The target is SitA, the substrate-binding protein of a bacterial manganese ABC transporter, and the starting design is a helical minibinder of 78 residues.

Target sequence: MLLASALALLAATPASAQEKFRVITTFTVIADMAQNVAGDAADVSSITKPGAEIHDYQPTPGDIKRAQGAQLILSNGLNLERWFARFYQHLKGVPEVVVSEGIQPMGISAGPYSGKPNPHAWMSADNALIYVDNIRDALVKYDPPHADTYRRNAEAYKEKIRQTMAPLAGQTGAAAGG

Starting design: QGNPGPSEEERQKIIEDARALGNPELERLVTKMLNVRAGDYEEEDKVFGQLMALFKKHPEFKDFADAFFDALMAAAAR

The predicted pose of the binder on its target:
């Protein structure tokens, strides 16, 4: 009981650490990816809700409050979230990481994105792997005590992506099941 | 950390600016939004949706809408 008590005390010691590292993302697809990398080490939420208009969303005061309470913001960029630059100017001391950094351009033969990076870049398996790496690196940078967890989870998640997405190119970026 | 919203001085100016536009529904919804209790996100979302619908019908209110939303966001960030 003494050794088990010492171990139980260590398990109970992080009462202040029960407040997990808090991450907010600009929309639900990034939140789902980030939660897979974070596992139990961080709480991940989204500014916009499922089905919300992502391009021209008008943030609420509640959205500001939730983002101000976060320790890291993850955004897509590529002009997807047109509202985010103005929104972010109101925040203080919350770092932002654009998780599409380094994606490979995708050719678009017609439509409004012809000759431009597709703003829904996560829908390509190769680009999704880049998103996961950027999410991992952001979590490692801003929550170093859990870096090994984030690295292991990212590798596991990338393997799932390789196994399930490579033959299904062109699938929509709708929120994945669980 | 509750969000106390815009200061009383800011609230008064916002309401006066809304009133000056001459649309009673605008003044009513702006006042209602300013009175939402801190943390009542369900009521906040409801009133916010009503304001967005009104502003869509009235593009002439754009400058007021921009200033109003900026004031709400700035107050929430404090």
């Amino acid at each position: 009981m003494l050794l088990a008590s010492a171990l139980a005390l260590l398990a109970a010691t992080p009462a202040s650490a029960q407040e997990k590292f808090r991450v907010i993302t600009t929309f639900t697809v990034i939140a789902d990816m980030a939660q897979n990398v974070a596992g139990d080490a961080a709480d991940v939420s989204s500014i916009t809700k499922p089905g919300a208009e992502i391009h021209d969303y008008q943030p609420t005061p509640g959205d500001i409050k939730r983002a101000q309470g976060a320790q890291l913001i993850l955004s897509n960029g590529l002009n997807l979230e047109r509202w985010f630059a103005r929104f972010y100017q109101h925040l203080k001391g919350v770092p932002e990481v654009v998780v599409s950094e380094g994606i490979q351009p995708m050719g678009i033969s017609a439509g409004p994105y012809s000759g431009k990076p597709n703003p829904h870049a996560w829908m390509s398996a190769d680009n999704a792997l880049i998103y996961v790496d950027n999410i991992r690196d952001a979590l490692v940078k801003y929550d170093p005590p859990h870096a090994d967890t984030y690295r292991r989870n990212a590798e596991a998640y990338k393997e799932k992506i390789r196994q399930t997405m490579a033959p299904l190119a062109g699938q929509t970026g709708a929120a994945a099941g669980g | 950390q509750g969000n106390p919203g815009p200061s009383e001085e800011e609230r008064q100016k916002i309401i006066e600016d809304a009133r000056a536009l001459g649309n009673p529904e605008l003044e009513r919804l702006v006042t209602k939004m300013l009175n939402v209790r801190a943390g009542d996100y369900e009521e906040e979302d409801k009133v916010f949706g009503q304001l967005m619908a009104l502003f869509k019908k009235h593009p002439e209110f754009k400058d007021f809408a921009d200033a109003f939303f900026d004031a709400l966001m700035a107050a929430a960030a404090r």

The binder sits mainly through its third and fourth helices, against a target loop (Q58 to T60) and the helix that follows it. Binder residues M33, E44, F48, L72 and A76 gather around the target's P61, while M73 and A77 lie against the target's H90 on a neighbouring helix. Salt bridges join the binder's D45 to the target's K49, and the binder's D70 to the target's R86.

Structures and outcomes here are all computed, so a prediction, not a laboratory experiment, decides how each variant fares. Each variant adds one mutation to the running best and is compared with it.

What happens with A to D at position 38, a binder loop residue that has no lasting contact with the target?

The variant is predicted to bind more tightly and becomes the running best. D38 forms a salt bridge with the target's K65. The likely reason is that the carboxylate offers this lysine a charged partner, which the methyl group of alanine cannot do.

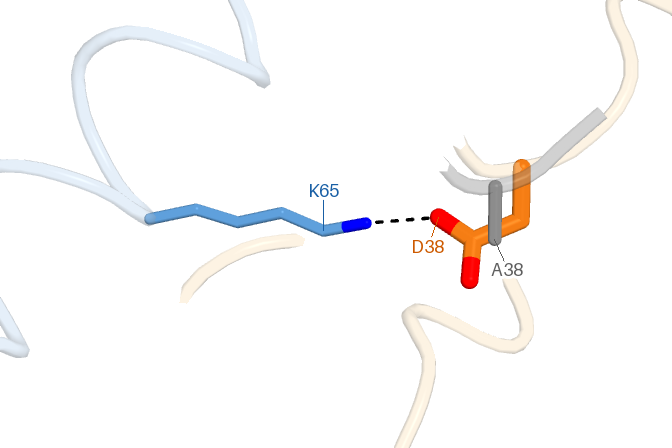
A to D at position 38 beside the target's K65, with the old side chain in gray, the new one in orange and target residues in blue. These views use one predicted model apiece and draw its polar contacts as dashes; some don't hold up in repeat predictions, and the text doesn't count them.

How does the design respond to E to Q at position 44? This glutamate, in the binder's third helix, rests on the target's P61 and hydrogen-bonds to the backbone of G62.

The modelled interface deteriorates, and E44 stays. Q44 still touches P61, but the bond to G62 disappears, as does the contact between the binder's Y41 and G62. A backbone hydrogen bond gained between the binder's D66 and the target's R86 does not make up for it. P61 and G62 begin a helix, where exposed backbone NH groups tend to favor a negative partner, so a neutral amide is probably a poor substitute.

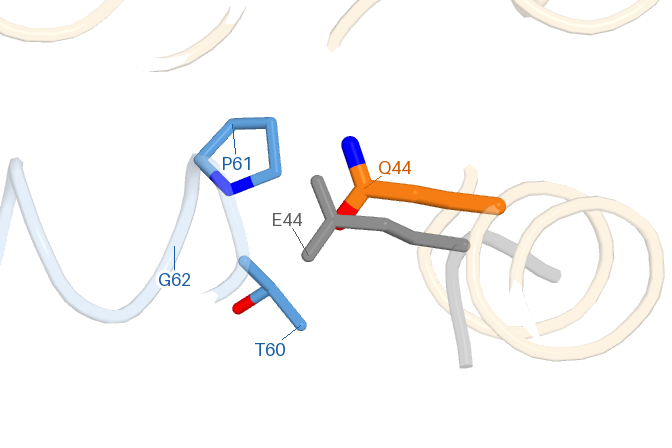
E to Q at position 44, with the target's T60, P61 and G62.

What about A to E at position 74, in the fourth helix, where alanine only grazes the target's H90?

The mutation is predicted to be neutral and is not kept. E74 has the same marginal contact with H90, which suggests that the added charge finds nothing to pair with.

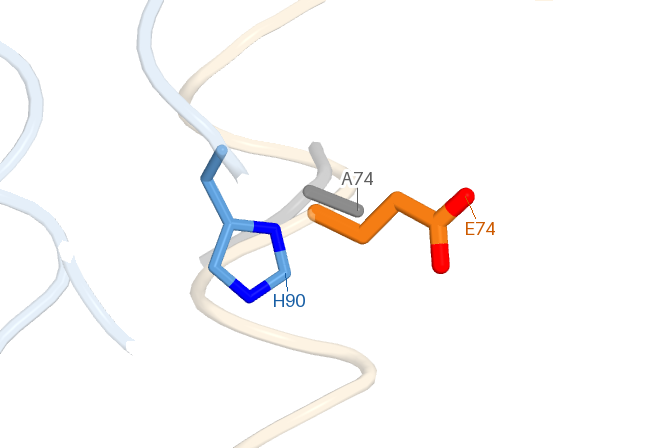
A to E at position 74, with the target's H90.

One helical turn further along, the binder's A77 lies directly against the target's H90. What does A to E at position 77 do?

This variant ranks lower and is set aside. E77 keeps the contact and adds a hydrogen bond to H90, while the binder's M73 gains contacts with the target's T60 and P61. More contacts need not mean a better design: placing a carboxylate near the target's hydrophobic I64 may cost more in lost hydration than the new bond repays.

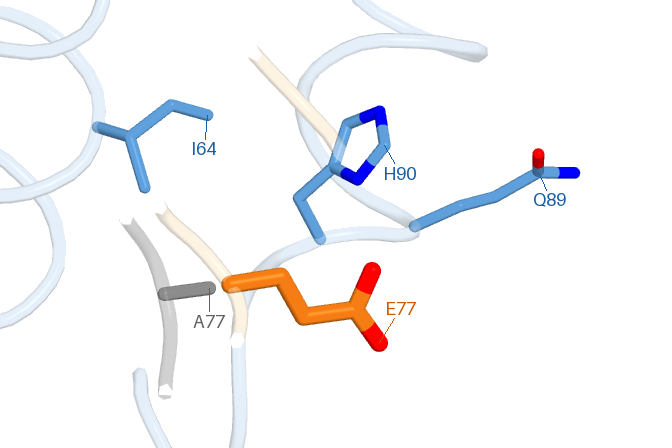
A to E at position 77, with the target's I64, Q89 and H90.

The binder's D70, also in the fourth helix, makes a salt bridge with the target's R86. How does D to S at position 70 fare?

It is predicted to diminish binding, so D70 remains. Serine makes no bridge and merely brushes the target's H90, although the binder's M73 again picks up T60 and P61. A short, uncharged side chain seems unable to replace the acid as a partner for arginine.

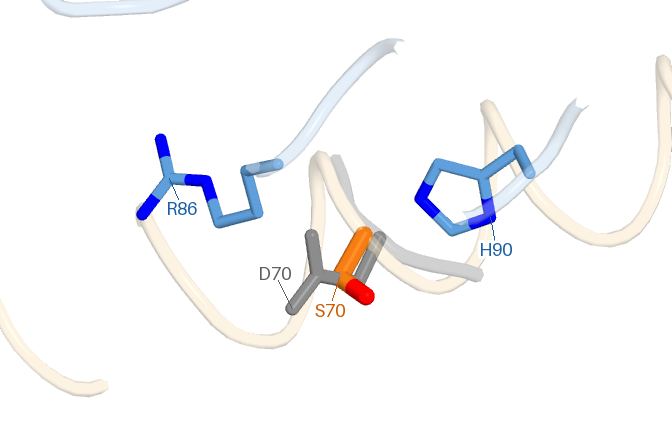
D to S at position 70, with the target's R86 and H90.

What follows from D to K at position 45, where the third helix forms a salt bridge with the target's K49?

The variant is predicted to bind more weakly and is dropped. K45 makes no persistent contact with the target. Reversing the charge removes the attraction to K49 and may add repulsion between the lysines.

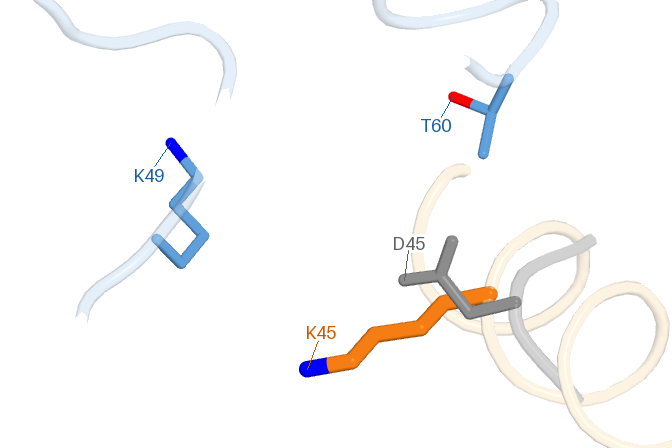
D to K at position 45, with the target's K49 and T60.

L72, in the binder's fourth helix, leans against the target's P61. What is the effect of L to I at position 72?

The modelled interface deteriorates sharply, and leucine is retained. I72 still touches P61, and the binder's M73 gains contacts with T60 and P61, so the contacts do not explain the loss. One possibility is that isoleucine, which branches right next to the backbone, fits this helical position less well.

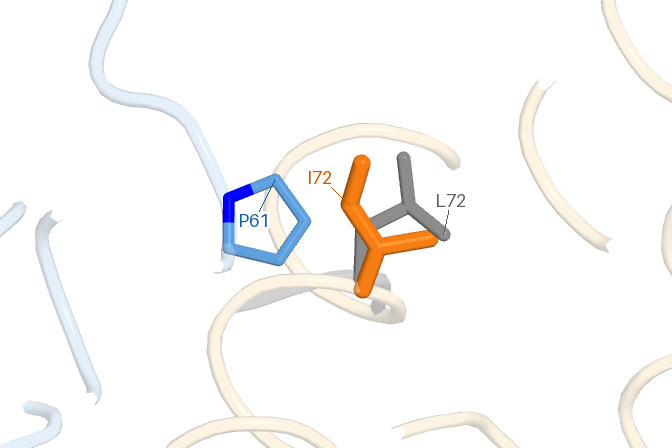
L to I at position 72, with the target's P61.

And A to V at position 76, in the same helix, where the binder's alanine meets the target's P61 and I64?

The variant ranks far lower and goes no further. V76 keeps those contacts and also reaches the target's K65. The helices may approach so closely here that extra bulk disturbs their fit, even when it is hydrophobic.

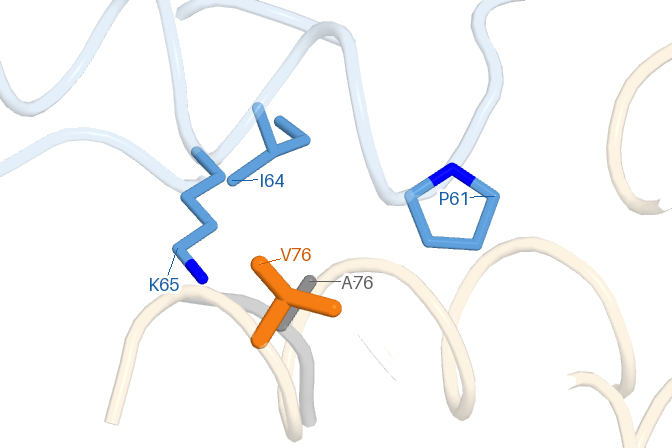
A to V at position 76, with the target's P61, I64 and K65.

Starting from that same alanine against P61 and I64, what comes of A to L at position 76?

This too is predicted to be strongly deleterious, and A76 stays. Leucine touches the target's P61, I64 and K65, and the surrounding interface rearranges. The binder's Y41 and E44 lose their contacts with G62, E44 pairs with K65, M73 meets T60, and D66 gains a backbone hydrogen bond to R86. Since leucine suits helices well and branches further out than valine, size is the likeliest problem the two share.

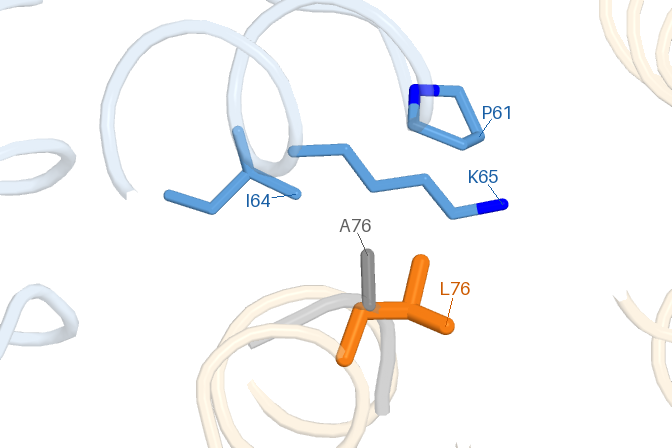
A to L at position 76, with the target's P61, I64 and K65.

Near the binder's N terminus, the loop residue N3 now only skims the target's K65. What does N to Y at position 3 bring?

The ranking is essentially unchanged, and the running best keeps N3. The tyrosine does settle against the target's P61 and K65. Contacts from a probably flexible tail may be worth little, because holding the tail in place has its own cost.

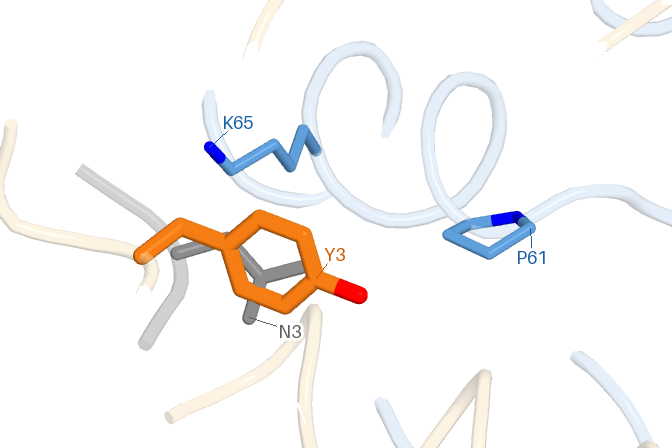
N to Y at position 3, with the target's P61 and K65.

Back at the binder's A74, with its glancing contact to the target's H90, how does A to K at position 74 turn out?

It is predicted to be neutral, so alanine remains. K74 lies more fully against H90, but the binder's D70 loses its salt bridge with the target's R86, and the two effects may cancel. Neither charge offers an advantage at this position.

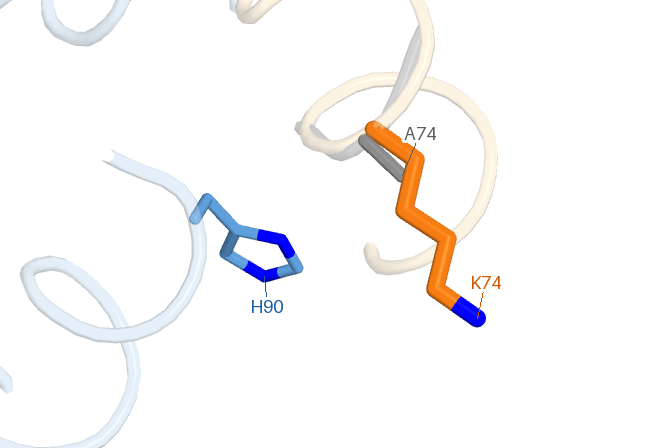
A to K at position 74, with the target's H90.

The binder's M73 reaches from the fourth helix to the target's P59, I64, F87 and H90. What happens with M to Y at position 73?

The modelled interface improves, and this variant is the new running best. Y73 no longer contacts F87, but it stays against P59, I64 and H90 and adds hydrogen bonds to Q58 and the backbone of P59. Tyrosine appears to suit a site of mixed character, with a ring for the nonpolar surface and a hydroxyl for the polar groups beside it.

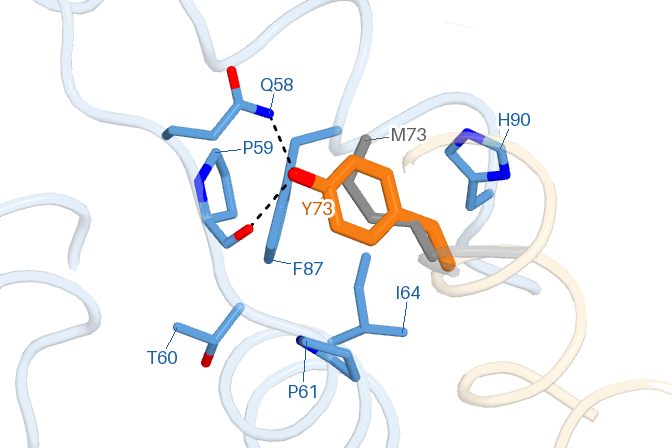
M to Y at position 73, with the target's Q58, P59, T60, P61, I64, F87 and H90.

With Y73 in place, the binder's A77 makes only faint contact with the target's I64, Q68 and H90. What about A to L at position 77?

The mutation is predicted to boost binding and joins D38 and Y73 in the running best. L77 sits firmly against those same residues, though the binder's A76 loses its contact with I64. Leucine probably fills space that alanine leaves open, without bringing in a charge as glutamate did.

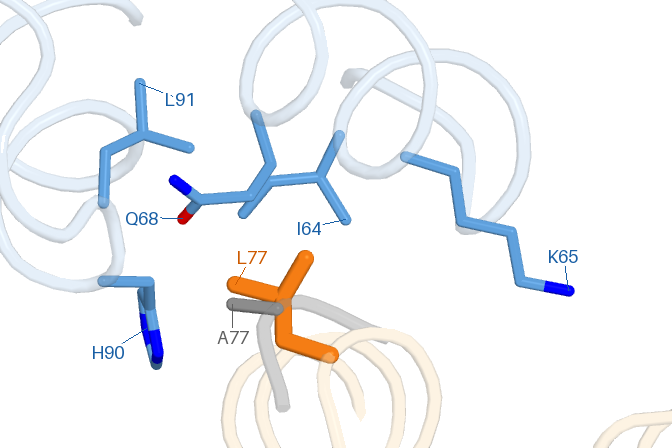
A to L at position 77, with the target's I64, K65, Q68, H90 and L91.

The binder's E44 now touches the target's T60 and P61 and hydrogen-bonds to T60 and the backbone of G62. What is the result of E to D at position 44?

The variant is predicted to bind more weakly, and glutamate is kept. D44 holds no stable contact with the target. Aspartate has the same charge but is one methylene shorter, so together with the glutamine result this suggests that both reach and charge matter.

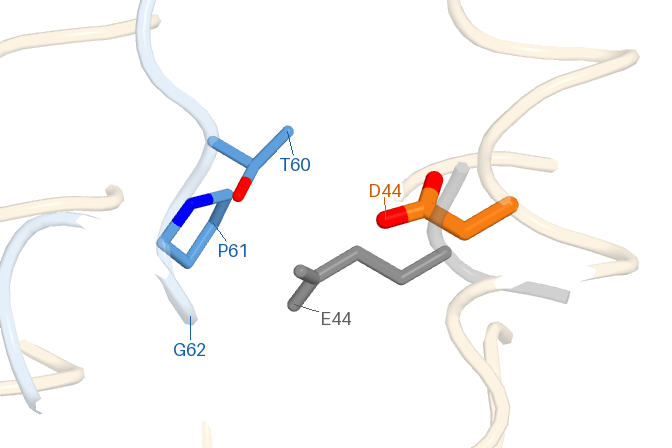
E to D at position 44, with the target's T60, P61 and G62.

How does M to L at position 52 play out, where the binder's third helix rests against the target's Q58?

The variant ranks about level with the running best and is not adopted. L52 makes the same contact with Q58, which apparently accepts either of these similarly sized nonpolar side chains.

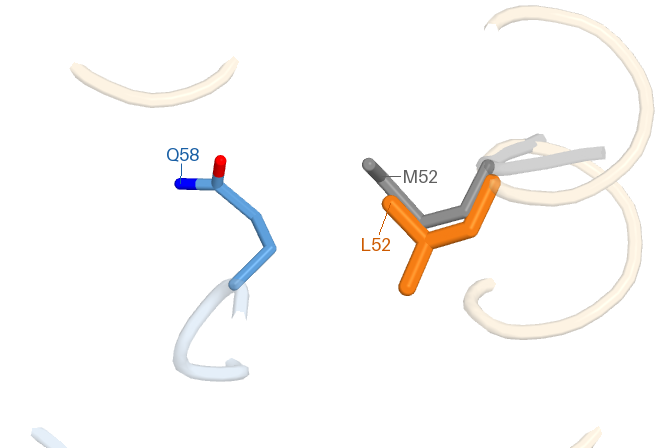
M to L at position 52, with the target's Q58.

What does Y to N at position 73 do? The binder's tyrosine hydrogen-bonds to the target's Q58 and the backbone of P59, and lies against P59, I64 and H90.

The mutation is predicted to be deleterious, so Y73 stays. Asparagine keeps the backbone bond and still touches I64 and H90, but loses the bond to Q58 and the packing against P59. Elsewhere, the binder's D70 loses its contacts with H90 and D66 its packing against R86, while A76 gains I64 and L77 gains K65. The backbone bond alone seems insufficient, and tyrosine's size and reach probably contribute as well.

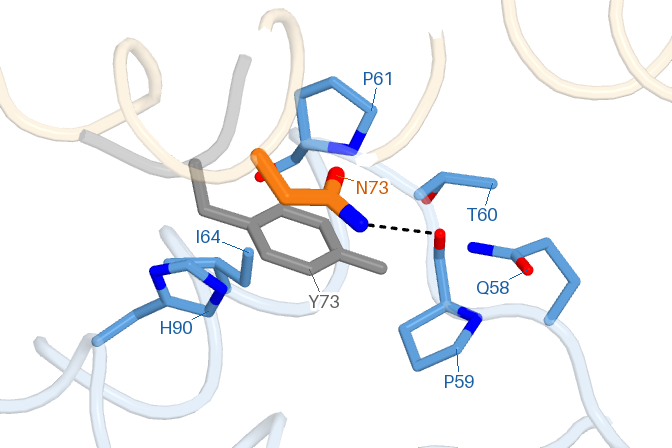
Y to N at position 73, with the target's Q58, P59, T60, P61, I64 and H90.

The binder's L77 is in contact with the target's I64, Q68 and H90. What changes with L to V at position 77?

Predicted binding is about the same, and the running best keeps leucine. V77 lets go of H90 but still meets I64 and Q68. Nonpolar contact with these residues may therefore be the useful part of this position.

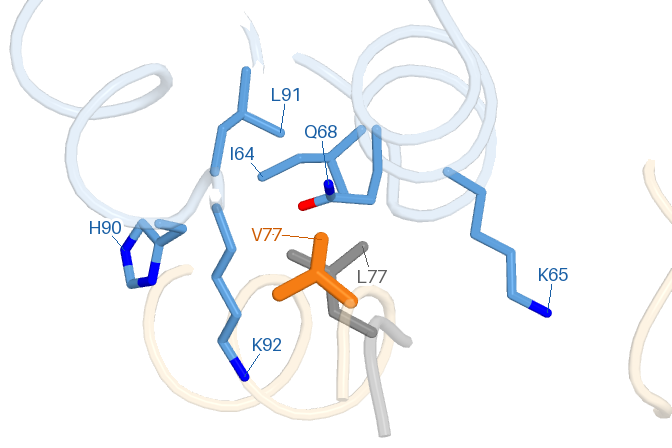
L to V at position 77, with the target's I64, K65, Q68, H90, L91 and K92.

What happens with E to K at position 44, replacing the binder glutamate that engages the target's T60, P61 and G62?

The variant ranks much lower and is discarded. K44 has no lasting contact with the target, the binder's Y41 loses G62, and the salt bridge between the binder's D45 and the target's K49 is gone too. A positive charge probably clashes with the positive end of the target helix's dipole, unsettling the neighbours as well.

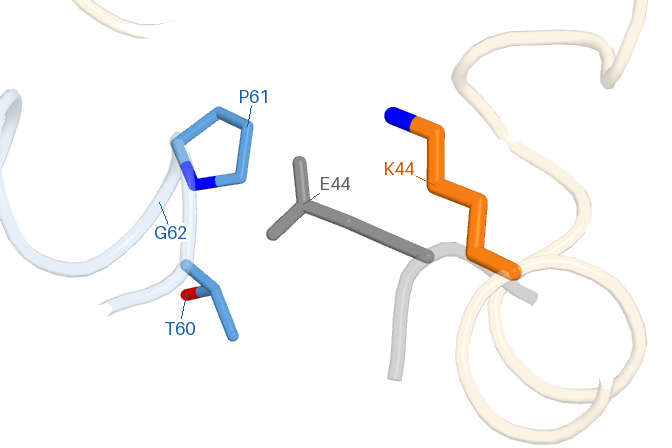
E to K at position 44, with the target's T60, P61 and G62.

The best design overall carries A to D at position 38, M to Y at position 73 and A to L at position 77. It ranks far higher than the start, and its interface is predicted with confidence.

Final design: QGNPGPSEEERQKIIEDARALGNPELERLVTKMLNVRDGDYEEEDKVFGQLMALFKKHPEFKDFADAFFDALYAAALR

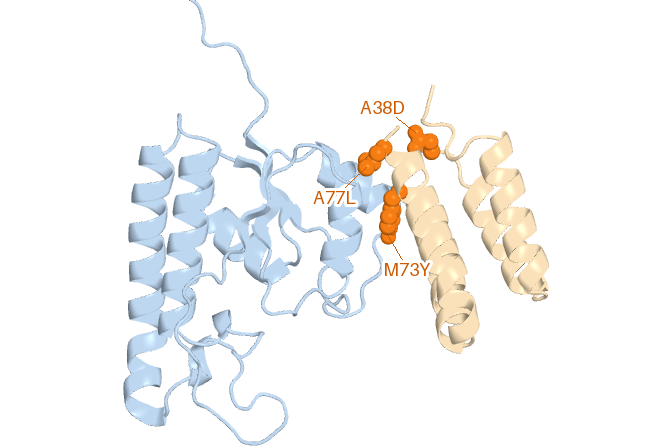
The whole final complex, with the target in pale blue, the binder in pale orange and the side chains that differ from the start as orange spheres.

For this target, the predictions favor a close nonpolar fit around its P61, with leucine at binder position 72 and a small alanine at 76. Binder residues M33, Y41, F48 and F69 also line this region, but were not varied. Position 73 does best with tyrosine, which combines packing with hydrogen bonds to the target's Q58 and P59, and position 77 with leucine or valine against the target's I64 and Q68.

Around that core, the predictions favor acids: glutamate at binder position 44 for the target's T60 and G62, and aspartates at 38, 45 and 70 for its K65, K49 and R86. Binder positions 3, 52 and 74 tolerate the changes tried, without gain. The things to avoid are extra bulk at 76, isoleucine at 72, asparagine at 73, glutamate at 77, serine at 70, lysine at 45, and a shorter, neutral or positive side chain at 44.